# Substitutions in a minibinder against an HTH marR-type domain-containing protein

The target is an HTH marR-type domain-containing protein from Actinomycetes.

Target sequence: MADTPYAPSRIRALPSWLLGRAAARGHRLVADALAAEGMRMMHHAVLSAVGELGPVSQAELGRTLRIDPKDMVAIVNDLQRDGLVTRTPDPRDRRKNAVEISADGRRRLRRTQQLGDEANAELTADLTPAEREQLVALLTRIALPEG

Starting binder sequence: MSQDDAFVLMQYLVGAIAAEARKRGVPEKEAREFMKEVLEGILEKYPPENTRLYLLNMFLNPFEDLLKAGQ

All structures and binding outcomes here come from computation, not from experimental measurement.

## Step 1: aspartate 5 to serine, tyrosine 54 to alanine, asparagine 61 to glutamine

Binding-wise, this triple variant is predicted to be severely impaired. In the starting binder, Asp5 on helix 1 forms a salt bridge with target Arg21. On helix 3, Tyr54 packs against target His27, Met41, Met42 and Ala45, while Asn61 rests on target Arg66 and hydrogen-bonds to it through its own backbone.

The variant cannot be placed reliably on the target, so its contacts are unknown. Removing the large aromatic ring is a plausible cause, but the three effects cannot be separated. The starting design remains the running best.

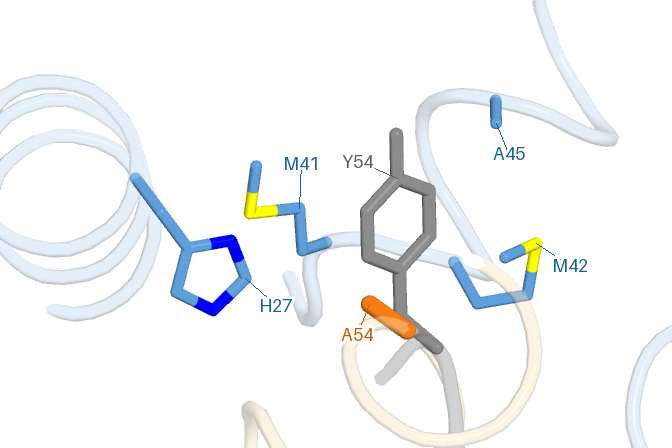
Tyrosine 54 to alanine, with the old side chain in gray, the new one in orange, and target His27, Met41, Met42 and Ala45 in blue. Here and below, any dashes link polar atoms that lie close in one sampled model; a bond that most other predictions lack is treated as absent in the text.

## Step 2: aspartate 65 to tryptophan

With aspartate 65 changed to tryptophan, binding is expected to be greatly reduced. Binder Asp65, on helix 3, pairs with the positive charge of target Arg66, and a bulky, neutral indole cannot replace that salt bridge. No dependable model of the new complex emerges, so either the lost charge or the added bulk may be responsible. Aspartate stays.

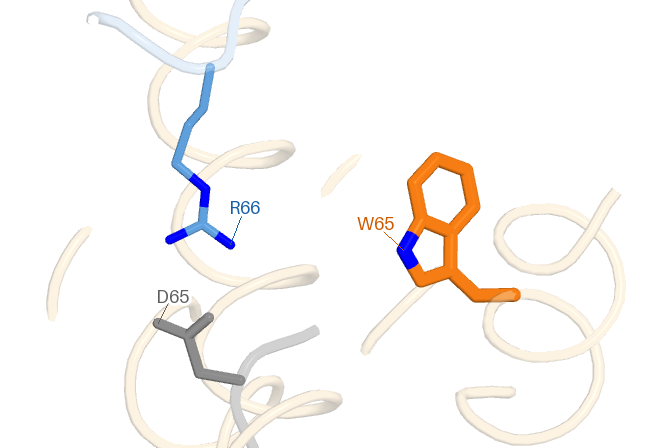
Aspartate 65 to tryptophan beside target Arg66, with the variant overlaid on the earlier design's pose.

## Step 3: threonine 51 to serine

In the threonine 51 to serine variant, the modelled interaction is roughly preserved. Both side chains offer a hydroxyl from helix 3, and both hydrogen-bond to target His27. Serine, which lacks the methyl group, packs against target Met41 instead of His27.

Binder Asn50 gains packing with target Ala31, and binder Glu49 meets target Ala35 but also nears the like charge of target Asp32. These shifts may cancel out. The running best is unchanged.

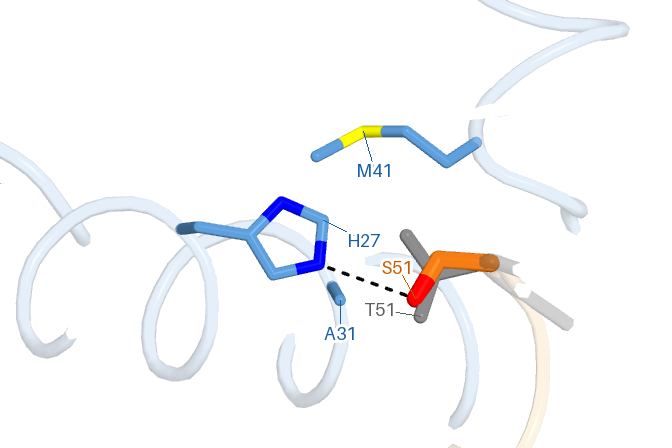
Threonine 51 to serine, with target His27, Ala31 and Met41.

## Step 4: proline 62 to glutamate

In terms of predicted binding, the proline 62 to glutamate variant is improved. Neither residue makes lasting contact with the target, but binder Asn57 gains a hydrogen bond to the backbone of target Arg66. Proline lacks the amide hydrogen that a regular helix uses, so replacing it may let helix 3 settle better against the target. This variant becomes the running best.

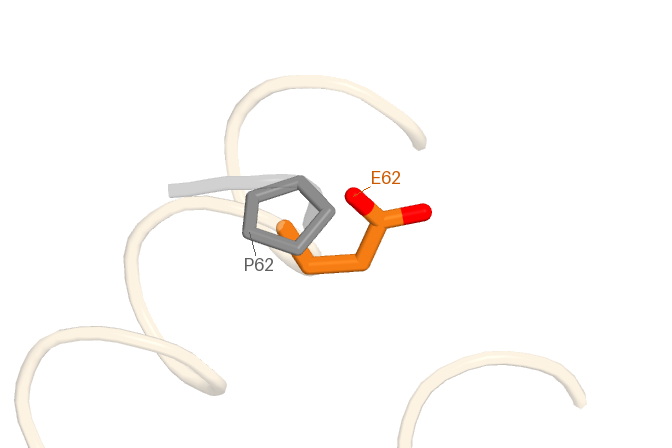
Proline 62 to glutamate, with no target residue near enough to show.

## Step 5: aspartate 5 to asparagine, valine 8 to threonine, tyrosine 54 to glutamate

With these three substitutions applied, computed binding is sharply reduced. Binder residue 5 gives up its salt bridge with target Arg21 and lies against target Pro5. Also on helix 1, residue 8 trades packing against that arginine for a hydrogen bond to it. Binder Glu54 still reaches target His27, Met41 and Met42 and adds a hydrogen bond to the histidine, but a carboxylate probably suits the two methionines less well than a ring does.

Elsewhere, binder Gln11 gains contact with target Gly20, binder Gln3 leaves target Arg28, and the backbone hydrogen bond between binder Asn50 and target Met41 disappears. No single substitution can be blamed, and none is kept.

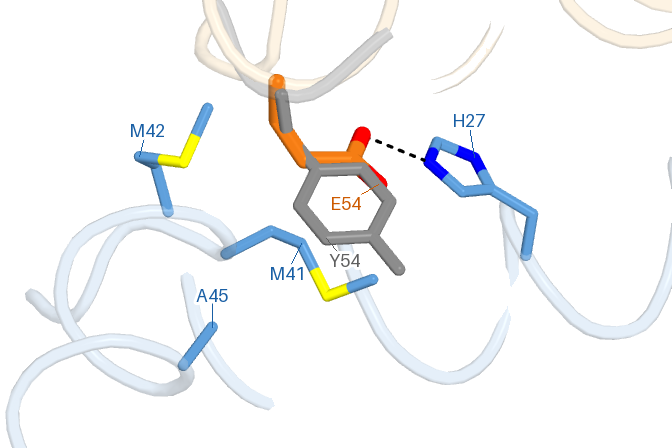
Tyrosine 54 to glutamate, with target His27, Met41, Met42 and Ala45.

## Step 6: proline 47 to glutamine

In the proline 47 to glutamine variant, the interaction is predicted to be strengthened. This position lies in the binder loop before helix 3 and has no stable target contact in either form, so the contacts do not explain the gain. A less constrained loop might help seat the helix. Gln47 joins Glu62 in the running best.

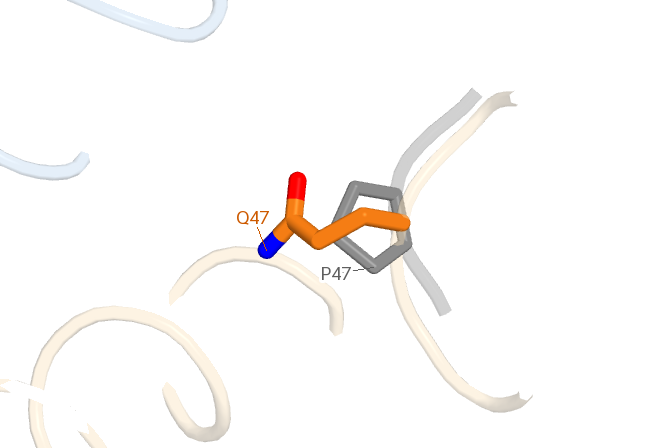
Proline 47 to glutamine, with no target residue within drawing range.

## Step 7: glutamate 64 to glutamine

Binding-wise, the glutamate 64 to glutamine variant is computed to be about unchanged. Neutralizing this helix 3 residue reduces its salt bridge with target Arg66 to a glancing contact, and the backbone of binder Asn61 loses its hydrogen bond to the same arginine. Binder Asp65 may supply enough negative charge by itself. The running best stays as it is.

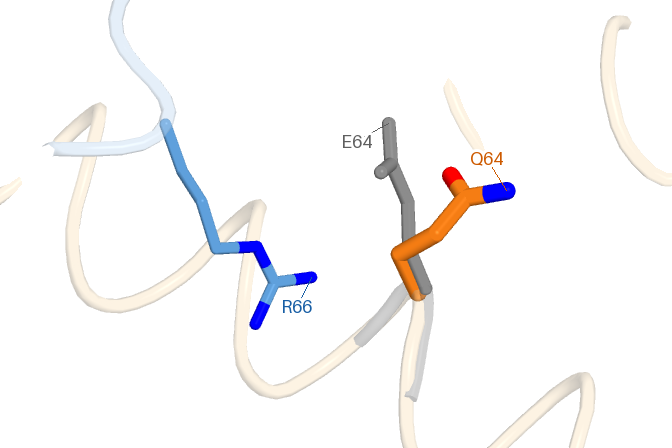
Glutamate 64 to glutamine, with target Arg66.

## Step 8: glutamate 37 to arginine

With glutamate 37 changed to arginine, binding is expected to be maintained. This helix 2 position does not steadily engage the target with either charge, which probably explains why the reversal matters so little. It is not adopted at this step.

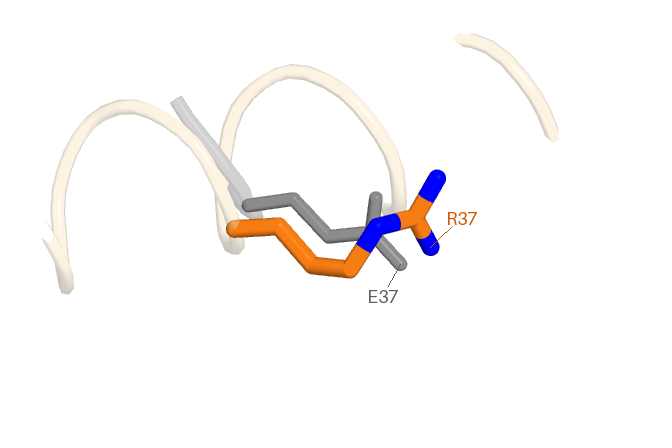
Glutamate 37 to arginine, with no target residue close enough to appear.

## Step 9: glutamate 37 to arginine, threonine 51 to serine, glutamate 64 to glutamine

In the variant combining these substitutions, the modelled interaction is strengthened. Binder Thr51 only packs against target His27 in the running best, whereas Ser51 hydrogen-bonds to it, and binder Asn50 gains contact with target Ala35. Binder Arg37 has no lasting target contact. Target Arg66 again loses its salt bridge with binder residue 64 and its hydrogen bond with the backbone of binder Asn61.

Each substitution is about neutral alone, although the serine's solo test uses an earlier design. The gain therefore belongs to the combination, and the contacts do not fully account for it. All three enter the running best.

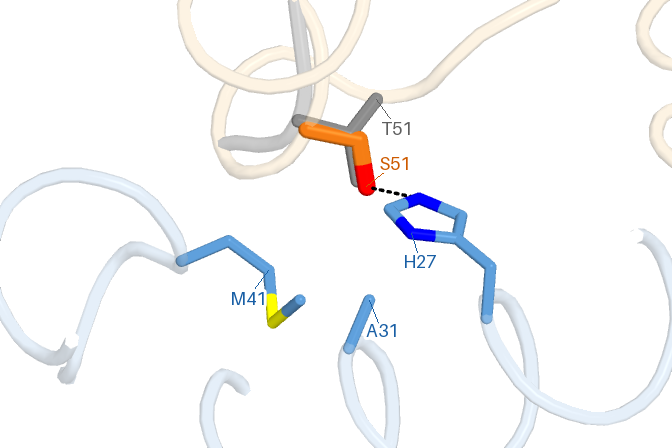
Threonine 51 to serine, shown with target His27, Ala31 and Met41.

## Step 10: valine 8 to asparagine, leucine 53 to glutamine, tyrosine 54 to tryptophan

For binding, this triple variant is predicted to be impaired. Binder residue 8 stops packing against target Arg21 and hydrogen-bonds to the backbone of target Gly20. On helix 3, binder Leu53 spans target Met42, Asp71 and Ile75, but glutamine retains only Met42. Binder Trp54 keeps target Met41 and Met42 and reaches Ala45, while losing His27.

Replacing two nonpolar side chains with amides may cost useful packing, and the larger ring may fit less well, but these effects are not isolated. The variant is dropped.

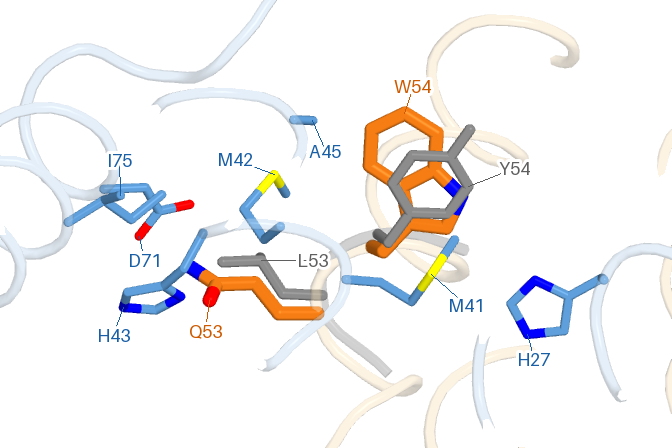
Tyrosine 54 to tryptophan and leucine 53 to glutamine, with target His27, Met41, Met42, His43, Ala45, Asp71 and Ile75.

## Step 11: leucine 55 to serine

With leucine 55 changed to serine, predicted binding is reduced. The leucine, on helix 3, lies against target His27. Serine hydrogen-bonds to that histidine instead, while binder Ser51 loses its own bond to it and binder Leu53 parts from target Ile75.

Binder Tyr54 gains contact with target Ala45, and the backbone of binder Asn61 regains its bond to target Arg66, but these apparently do not make up for the losses. Leucine is retained.

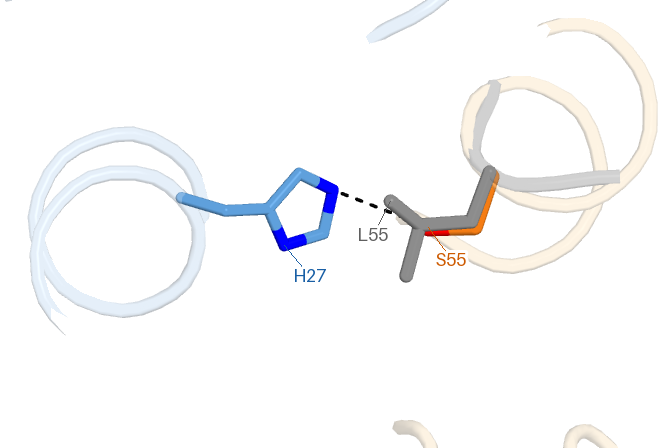
Leucine 55 to serine, with target His27.

## Step 12: aspartate 4 to serine

In the aspartate 4 to serine variant, the computed interaction is weakened. Binder Asp4, on helix 1, packs against target Ala24 and Arg28 and forms a salt bridge with the latter. The shorter, neutral serine only grazes target Asp3, Arg21, Ala24 and Arg28, and binder Gln3 also loses contact with target Arg28. Lost charge and lost packing may both contribute. The substitution is not kept.

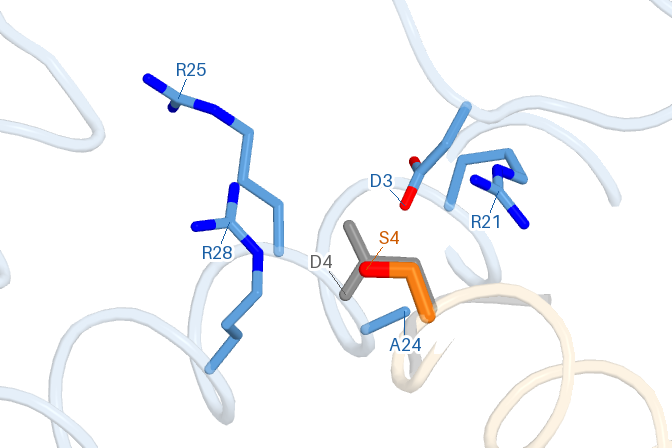
Aspartate 4 to serine, with target Asp3, Arg21, Ala24, Arg25 and Arg28.

## Step 13: asparagine 57 to tryptophan

Binding-wise, the asparagine 57 to tryptophan variant is modelled as essentially unchanged. Both helix 3 residues contact target Met42 and Ile67 and hydrogen-bond to the backbone of target Arg66. Tryptophan adds a bond to the backbone of target Leu65, while binder Asn50 loses contact with target Ala35. The site seems to accept a large ring without benefiting from it, and the running best keeps asparagine.

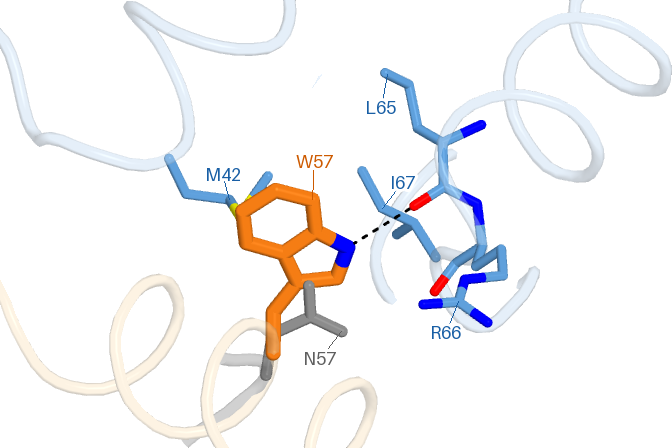
Asparagine 57 to tryptophan, with target Met42, Leu65, Arg66 and Ile67.

## Step 14: aspartate 4 to asparagine

With aspartate 4 changed to asparagine, binding is expected to be reduced. The amide still packs against target Ala24 but offers target Arg28 a hydrogen bond in place of a salt bridge. Binder Asn50 also separates from target Ala35. Asparagine is close to aspartate in size, so this result and that for serine together suggest that the negative charge matters. Aspartate stays.

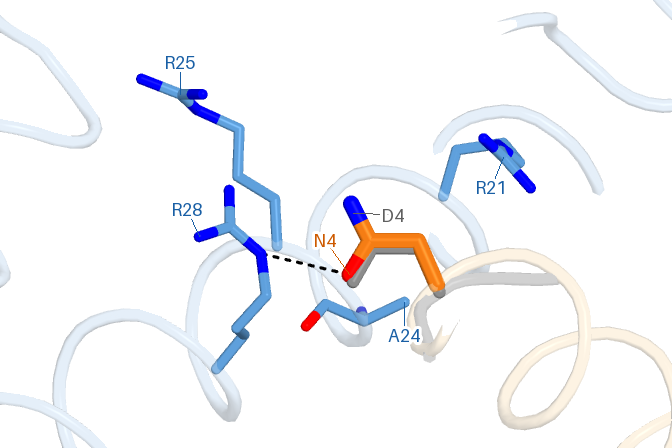
Aspartate 4 to asparagine, with target Arg21, Ala24, Arg25 and Arg28.

## Step 15: phenylalanine 7 to alanine

In the phenylalanine 7 to alanine variant, the predicted interaction is weakened. From binder helix 1, the ring covers target Ala23, Ala24 and His27, whereas alanine reaches only Ala24. Binder Met58 comes into contact with target His27, but binder Ser51 and Tyr54 both lose their hold on it. The ring may thus help organize its neighbors around the histidine, and it is retained.

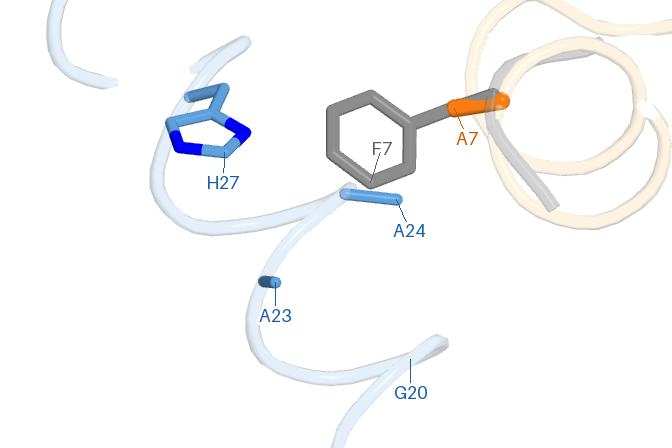
Phenylalanine 7 to alanine, with target Gly20, Ala23, Ala24 and His27.

## Step 16: phenylalanine 7 to isoleucine

In computed binding, the phenylalanine 7 to isoleucine variant is impaired. Although larger than alanine, isoleucine likewise contacts only target Ala24. Hydrophobic character alone appears insufficient, probably because a branched chain lacks the reach and flat face needed to cover target Ala23 and His27 too. The running best is unchanged.

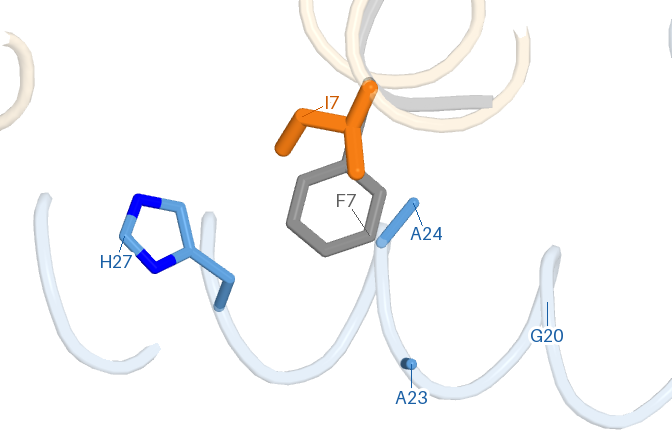
Phenylalanine 7 to isoleucine, with target Gly20, Ala23, Ala24 and His27.

## The final design and what the target favors

The best design overall comes from step 9. It carries glutamate 37 to arginine, proline 47 to glutamine, threonine 51 to serine, proline 62 to glutamate and glutamate 64 to glutamine. Its predicted binding is far better than that of the starting design, and its interface is modelled with confidence.

Final binder sequence: MSQDDAFVLMQYLVGAIAAEARKRGVPEKEAREFMKRVLEGILEKYQPENSRLYLLNMFLNEFQDLLKAGQ

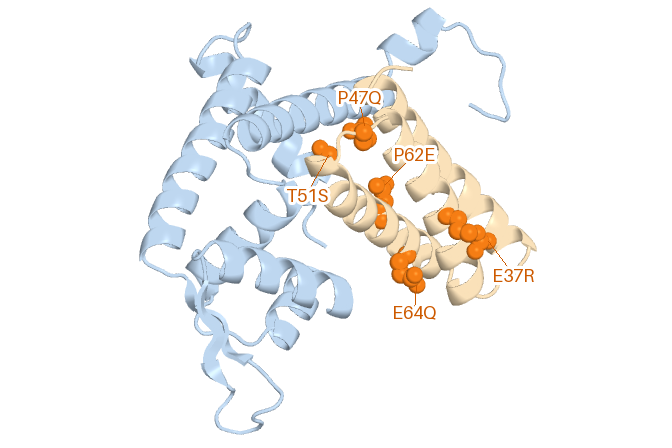
The final complex, with the target in pale blue, the binder in pale orange and the side chains that differ from the start as orange spheres.

On binder helix 1, the predictions favor a negative charge at position 4, facing target Arg28, and an aromatic ring at position 7, over target Ala23, Ala24 and His27. Binder Asp5 and Val8 engage target Arg21, though neither is tested alone.

On helix 3, they favor leucine at position 55 against target His27 and aspartate at position 65 opposite target Arg66. A small hydroxyl side chain at position 51 bonds to the same histidine. Binder Leu53 and Tyr54 cover the patch around target Met42 and seem worth keeping, on evidence from combined substitutions only. Binder Asn50, Asn57 and Asn61 hydrogen-bond to the target backbone. Position 57 also accepts tryptophan, and the charge at position 64 is dispensable.

The predictions argue against neutralizing binder Asp4, putting a bulky neutral residue in place of Asp65, shrinking Phe7, or trading the packing of Leu55 for a hydrogen bond. They also favor replacing the prolines at binder positions 47 and 62, even though neither steadily touches the target.